# Editing an antibody Fv against an LprI family protein

The binder covers a helical surface where alanines and larger hydrophobic side chains lie among charged residues. The target is a lysozyme inhibitor LprI family protein from Xanthomonadaceae. Every structure and effect on binding here is a model's prediction, presumably reasonable but never measured.

Target: MEANNRDAAVLRPDYQACIAASGGVTPVMQDCIEAEAEFQAGRLASVYAKLLALLSAGNRAALESEQSAWMREKDAACAWNADEEGQGQRLEGNECALQMTASRADTLEKRLQSP

Starting Fv: VH: EVQLQQSGPELEKPGASVKISCMASGYTFTDYNMNWVKQSNGKSLEWIGNIYARSGDTRYNQKFKDKATLTVDKSSSTAYMQLKSLTSEDSAVYYCARAPAWSYFLSPFDYWGQGTSVTVSS VL: DIVMTQSPATLSVTPGDRVSLSCRASQSVINLLHWYQQKSHESPRLLIKYATVSGIPSRFSGSGSGSDFTLSINSVEPEDVGVYYCQNTLFTPSTFGSGTKLEIK

Predicted complex (target, then binder):
């Protein structure tokens, strides 16, 4: 049975292929994460800007406040300690940030479709 | 109200270093990137780099990575830029400018400091 | 680096005129294009963010996406004298155009 890959709509197939080709080598995996993070951040910025263009001044301020709060949550949830933790924890933190960014973009896209 | 107050004009000799401050008030300092911009001859604007006030993480324009060092002091809500090994080509007005720090890409610079003139002469 | 090309370099107008300032990116910046106004002896001020999102005053508006962008002023006032810059924030390093100087005849 071939699975319906709806979760791949959050991250691109190119990312999954990049991770698979890395052979588990941490620096190569971090490069894969960075490339996908750049794409997902651009996607988030685009949908955020579209929402701001549609909103009234009061609702723009609310969205801006939400985005600041989201950034604080992402920073807290994805934290790692460079002085006490190794490359595995750095990898996990960067993957966490990638996943939260893609998830936020999905959330804002849904709001754009149902304003 | 949001304010970015920069340190005063600098007159320096070639080879010296200068440290410009940008004191922020009226907002949550740790929610924003502080960007630095060079304006040459009153026209050309060049992005130097930024620093995320919460983490201290920096990004630099490659052109300036060996020239500028960005730091923050969270307790005083102050960002700093140090320029080293000054030459006459570093003579310019330098701005700090804040932007929300929620994405990998830069956000627009919604508030700017008043600028700091740096003059390098022999 | 992305080159931001602004035209015209100088625009001389009469108060009340409707004017348009052009900014072209050397490759698509999607909508991560912003406009700033810099009056003489002042720092830049954000006018338009994300190509089309404007604040005050309402006579300024932005349009375009991808690589071709326009800042419009529907009725120029004497206080609008200054230099207008576009900025891309999609690519690192972020880059600015060389500016359009708006002046009153």
């Amino acid at each position: 049975m071939e699975a319906n890959n709806r979760d791949a709509a959050v991250l691109r197939p190119d990312y999954q292929a990049c991770i698979a080709a890395s052979g588990g080598v941490t620096p190569v995996m971090q490069d894969c994460i960075e490339a996908e993070a750049e794409f997902q951040a651009g996607r988030l910025a685009s949908v955020y800007a579209k929402l701001l263009a549609l909103l009234s001044a009061g609702n723009r301020a609310a969205l801006e406040s939400e985005q600041s709060a989201w950034m604080r949550e992402k920073d807290a949830a994805c934290a790692w300690n460079a002085d006490e933790e190794g490359q595995g924890q750095r990898l996990e933190g960067n993957e966490c940030a990638l996943q939260m960014t893609a998830s936020r973009a999905d959330t804002l896209e849904k709001r754009l479709q149902s304003p | 109200e949001v304010q970015l107050q920069q340190s005063g004009p600098e007159l320096e000799k070639p080879g010296a270093s200068v440290k410009i401050s940008c004191m922020a008030s009226g907002y949550t300092f740790t929610d924003y990137n502080m960007n630095w911009v060079k304006q040459s001859n009153g026209k050309s604007l060049e992005w130097i780099g930024n620093i995320y006030a919460r983490s201290g993480d920096t990004r630099y324009n490659q052109k300036f990575k060996d020239k500028a060092t960005l730091t923050v002091d969270k307790s005083s809500s102050t960002a700093y830029m140090q320029l080293k090994s000054l030459t006459s080509e570093d003579s310019a007005v330098y701005y700090c400018a804040r932007a929300p720090a929620w994405s990998y890409f830069l956000s627009p610079f919604d508030y700017w400091g008043q600028g700091t003139s740096v003059t390098v002469s022999s | 680096d992305i080159v931001m090309t602004q035209s015209p370099a100088t625009l001389s107008v009469t108060p009340g005129d409707r004017v348009s300032l052009s900014c072209r990116a050397s490759q698509s910046v999607i909508n991560l294009l912003h406009w700033y106004q810099q009056k003489s002896h002042e720092s830049p001020r954000l006018l338009i963010k994300y190509a089309t999102v404007s604040g005050i005053p309402s006579r300024f508006s932005g349009s375009g996406s991808g690589s071709d962008f326009t800042l419009s002023i529907n009725s120029v006032e004497p206080e609008d004298v200054g230099v207008y810059y576009c900025q891309n924030t999609l690519f690192t390093p972020s880059t600015f155009g060389s500016g359009t100087k708006l002046e009153i005849k």

Binder residues are marked VH or VL and numbered sequentially along each chain. Each mutant is compared with the current lead, initially the starting Fv.

## 1. What does VH Y52M do in CDR-H2?

Predicted affinity falls sharply. VH Tyr52 rests against target Met71 and Asp75 and hydrogen-bonds to Asp75. With methionine, the model finds no reliable binding arrangement, perhaps because both the flat ring and its hydroxyl are gone.

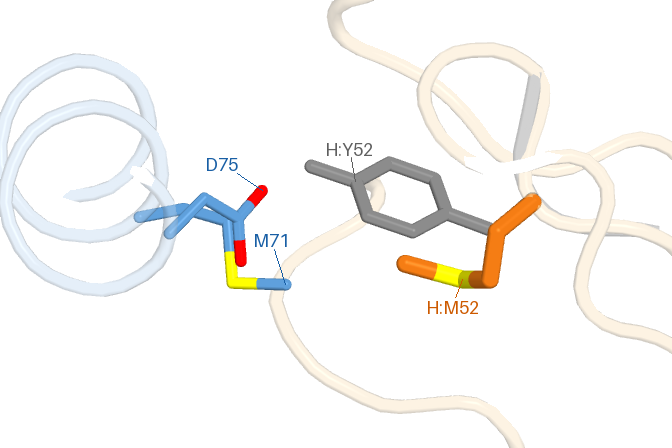
VH Y52M overlaid on the current lead's pose, with the old side chain gray, the new one orange, and target Met71 and Asp75 blue. The close-ups each come from a single predicted structure, whose polar contacts are dashed; some don't hold up in repeat predictions, and the text doesn't count them.

## 2. How does VL L32I fare in CDR-L1?

Predicted affinity holds about level, and the edit is not kept. Isoleucine touches target Ala45 as leucine does, although VH Phe105 loses contact with target Gly42. Either hydrophobic shape seems acceptable here.

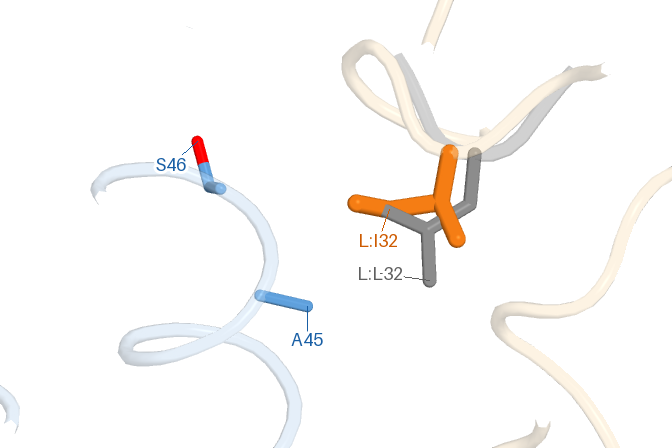
VL L32I beside target Ala45 and Ser46.

## 3. What follows from VH W102H in CDR-H3?

The edit is predicted to weaken binding greatly. VH Trp102 lies against target Leu44, Ala45, Tyr48, Gln67, Trp70 and Met71, whereas the mutant cannot be placed with confidence. Histidine is probably too small and polar for this mostly hydrophobic patch.

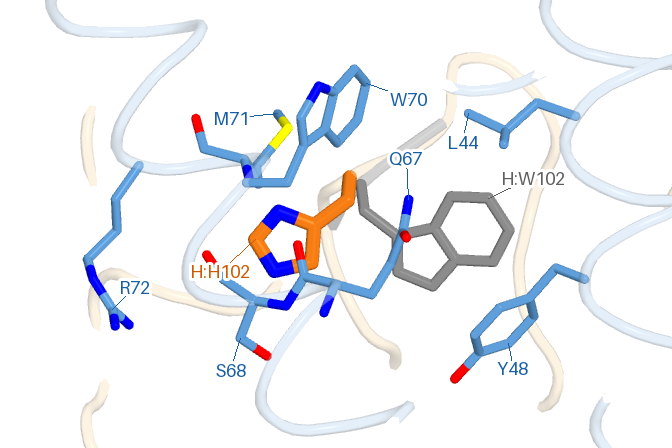
VH W102H overlaid on the current lead's pose, near target Leu44, Tyr48, Gln67, Trp70 and Met71.

## 4. What happens with VH D31E in CDR-H1?

There is a large fall in predicted affinity. VH Asp31 forms a salt bridge with target Arg72. Glutamate keeps the charge but adds a methylene, and no dependable complex emerges. Negative charge alone appears insufficient.

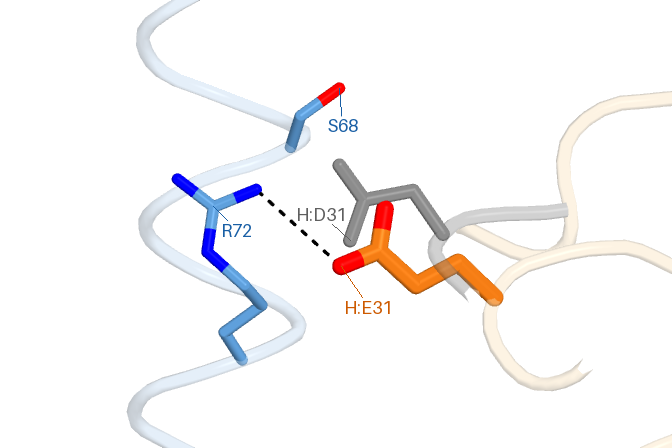
VH D31E beside target Ser68 and Arg72.

## 5. How does VH D31N compare?

Predicted affinity falls steeply. Asparagine is close to aspartate in size but cannot form the salt bridge to target Arg72, and the mutant's placement is uncertain. Together with glutamate, this suggests that both charge and reach matter.

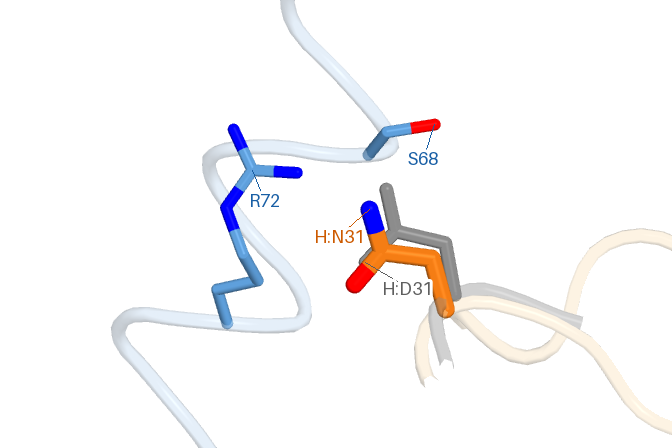
VH D31N overlaid on the current lead's pose, near target Ser68 and Arg72.

## 6. What does VH D31P do to binding?

Proline is predicted to weaken it severely. It removes the charge facing target Arg72 and restricts the loop's backbone. Without a trustworthy bound structure, these possible causes cannot be separated.

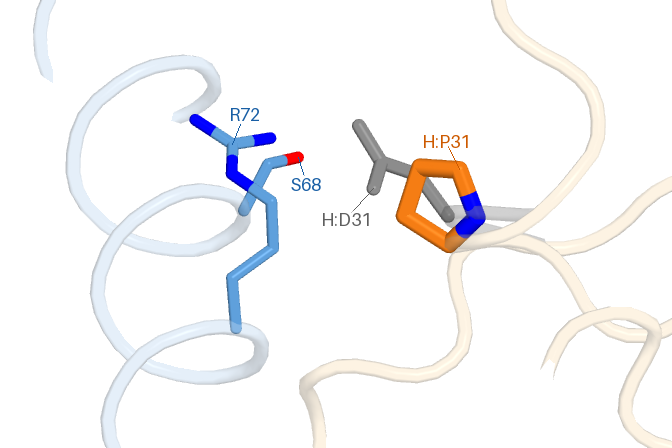
VH D31P overlaid on the current lead's pose, near target Ser68 and Arg72.

## 7. How does VH Y52G fare in CDR-H2?

Predicted affinity falls a long way, and the binding arrangement is unresolved. Glycine leaves no side chain to meet target Met71 or hydrogen-bond to Asp75, and it may also loosen the loop.

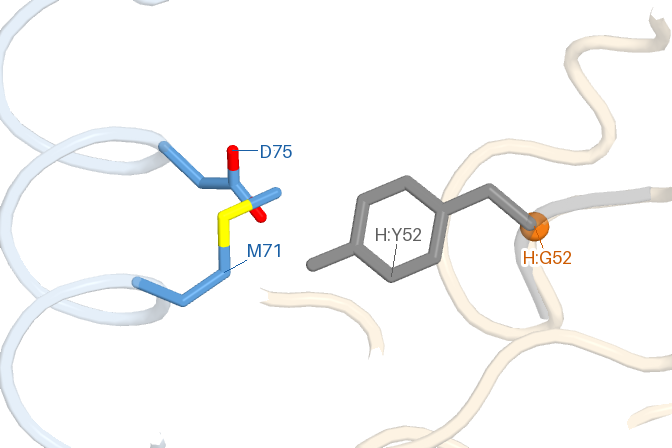
VH Y52G overlaid on the current lead's pose, near target Met71 and Asp75.

## 8. What follows from VL Y50I in CDR-L2?

Predicted affinity falls, plainly but less drastically. VL Tyr50 covers target Tyr48, Ala49 and Leu52, while the isoleucine mutant has no convincing placement. A branched side chain may be a poor substitute for a broad ring, even though it is hydrophobic.

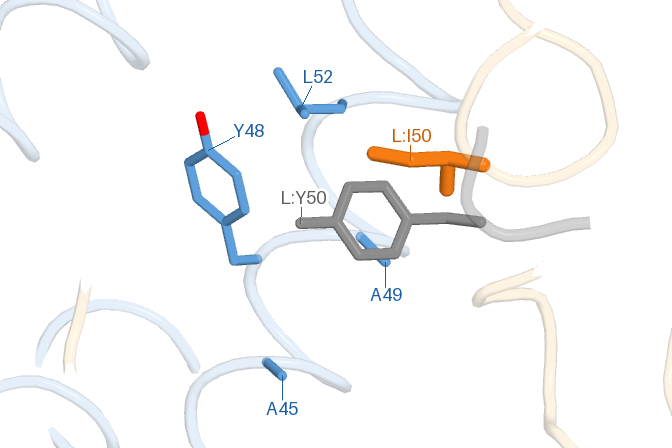
VL Y50I beside target Ala45, Tyr48, Ala49 and Leu52.

## 9. What happens with VH A101F in CDR-H3?

This edit is predicted to weaken binding greatly. VH Ala101 only grazes target Met71, and with phenylalanine the model cannot settle on a complex. There may be too little room for a ring, or the ring may disturb the loop carrying VH Trp102.

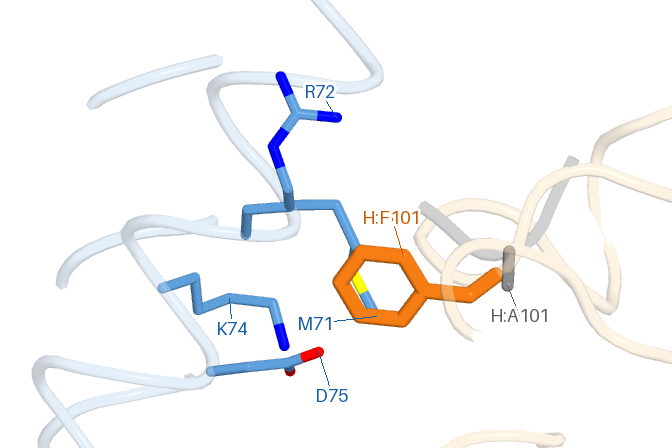
VH A101F overlaid on the current lead's pose, near target Met71, Arg72, Lys74 and Asp75.

## 10. What does VH D31S do in CDR-H1?

Predicted affinity falls sharply. Serine is polar but uncharged, so it cannot replace the salt bridge to target Arg72, and no reliable placement results. All four replacements are consistent with a need for a short acidic side chain.

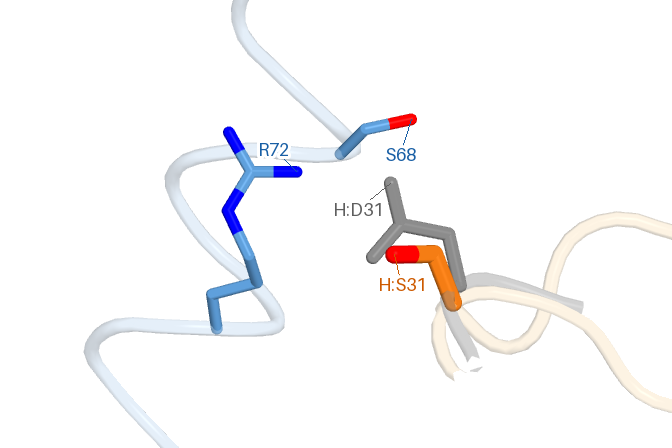
VH D31S overlaid on the current lead's pose, near target Ser68 and Arg72.

## 11. How does the framework edit VL K49T fare?

It is predicted to weaken binding severely. VL Lys49 makes a salt bridge with target Glu64, and the threonine mutant's binding mode is unclear. Threonine lacks both the charge and the length, which suggests that this pairing matters despite lying outside the CDRs.

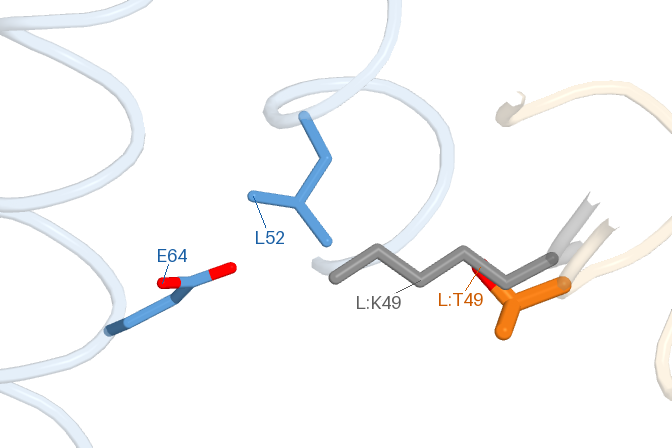
VL K49T beside target Leu52 and Glu64.

## 12. What follows from VL T52N in CDR-L2?

Predicted affinity is essentially unchanged, so the starting Fv remains the current lead. Threonine and asparagine each just brush target Ala53. Such a marginal contact probably does little to distinguish two small polar residues.

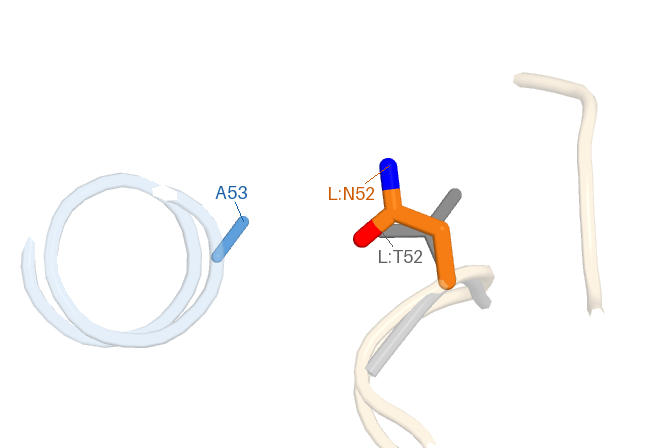
VL T52N beside target Ala53.

## 13. What does VH S103W do in CDR-H3?

Predicted affinity rises, and this mutant becomes the current lead. VH Ser103 has no consistent contact with the target, whereas tryptophan reaches target Ala37, Lys74, Ala97, Leu98 and Thr101. Its large ring likely buries nonpolar surface that serine leaves uncovered, possibly including the lysine's hydrocarbon stem.

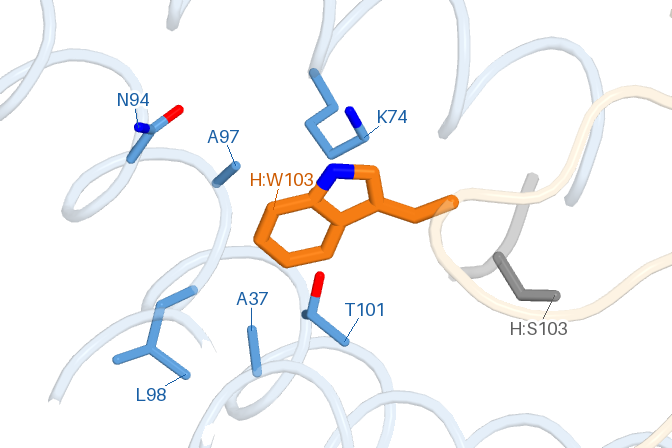
VH S103W among target Ala37, Lys74, Asn94, Ala97, Leu98 and Thr101.

## 14. What happens with VH Y52D in CDR-H2?

Predicted affinity falls far below that of the current lead, and the edit is dropped. The ring against target Met71 and the hydrogen bond to Asp75 give way to a carboxylate that may repel Asp75. The complex becomes uncertain, as with methionine and glycine, so loss of tyrosine's contacts is the likelier shared cause.

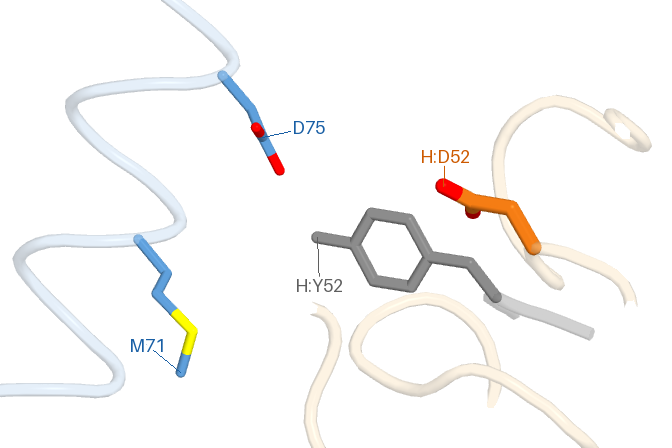
VH Y52D beside target Met71 and Asp75.

## 15. How does VL L90R fare in CDR-L3?

The edit is predicted to strengthen binding greatly and is kept alongside VH S103W. VL Leu90 has no stable partner on the target, but arginine forms a salt bridge with target Glu38. Meanwhile, VL Leu32 loses contact with target Ala45, and VL Val53 with target Arg60. The new charge pair apparently outweighs those losses.

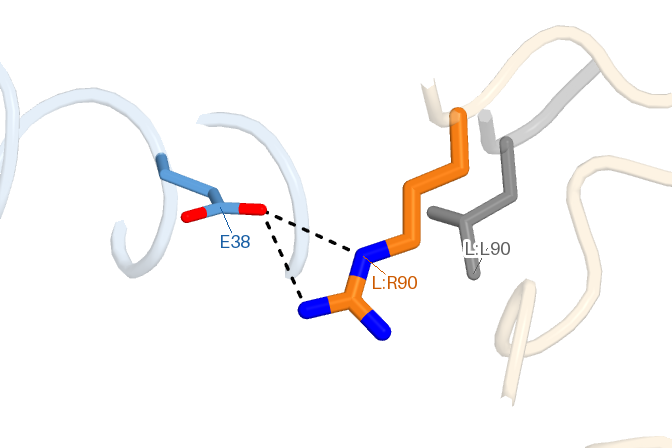
VL L90R beside target Glu38.

## The resulting design

The best design overall carries VH S103W/VL L90R. Its predicted affinity is far above that of the starting Fv, though confidence in the modelled interface is only moderate.

Final Fv: VH: EVQLQQSGPELEKPGASVKISCMASGYTFTDYNMNWVKQSNGKSLEWIGNIYARSGDTRYNQKFKDKATLTVDKSSSTAYMQLKSLTSEDSAVYYCARAPAWWYFLSPFDYWGQGTSVTVSS VL: DIVMTQSPATLSVTPGDRVSLSCRASQSVINLLHWYQQKSHESPRLLIKYATVSGIPSRFSGSGSGSDFTLSINSVEPEDVGVYYCQNTRFTPSTFGSGTKLEIK

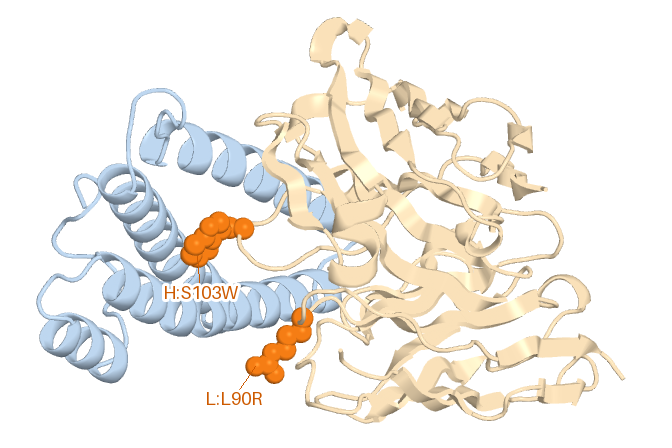
The final complex, with the target pale blue, the binder pale orange, and the VH S103W/VL L90R side chains as orange spheres.

## What this target wants from a binder

The predictions favor large aromatic side chains against the helices. VH Trp102 covers the patch around target Leu44 and Tyr48, and VH Trp103 the patch around target Ala97 and Leu98. Tyrosine suits VH position 52, where it combines packing with a hydrogen bond, and VL position 50. VH Tyr104 and Phe105 add contacts around target Glu38 and Ala41, but no mutant tests them.

They also favor complementary charges of suitable length: VH Asp31 for target Arg72, VL Lys49 for target Glu64, and VL Arg90 for target Glu38. VH Arg54, also untested, pairs with target Asp75.

The predictions argue against shrinking the tested aromatics, altering the tested salt bridges (even from aspartate to glutamate), or placing a bulky ring at VH position 101. Conservative edits at minor contacts change little. Both predicted gains come from positions with no steady contact, where a longer side chain reaches target surface of matching chemistry.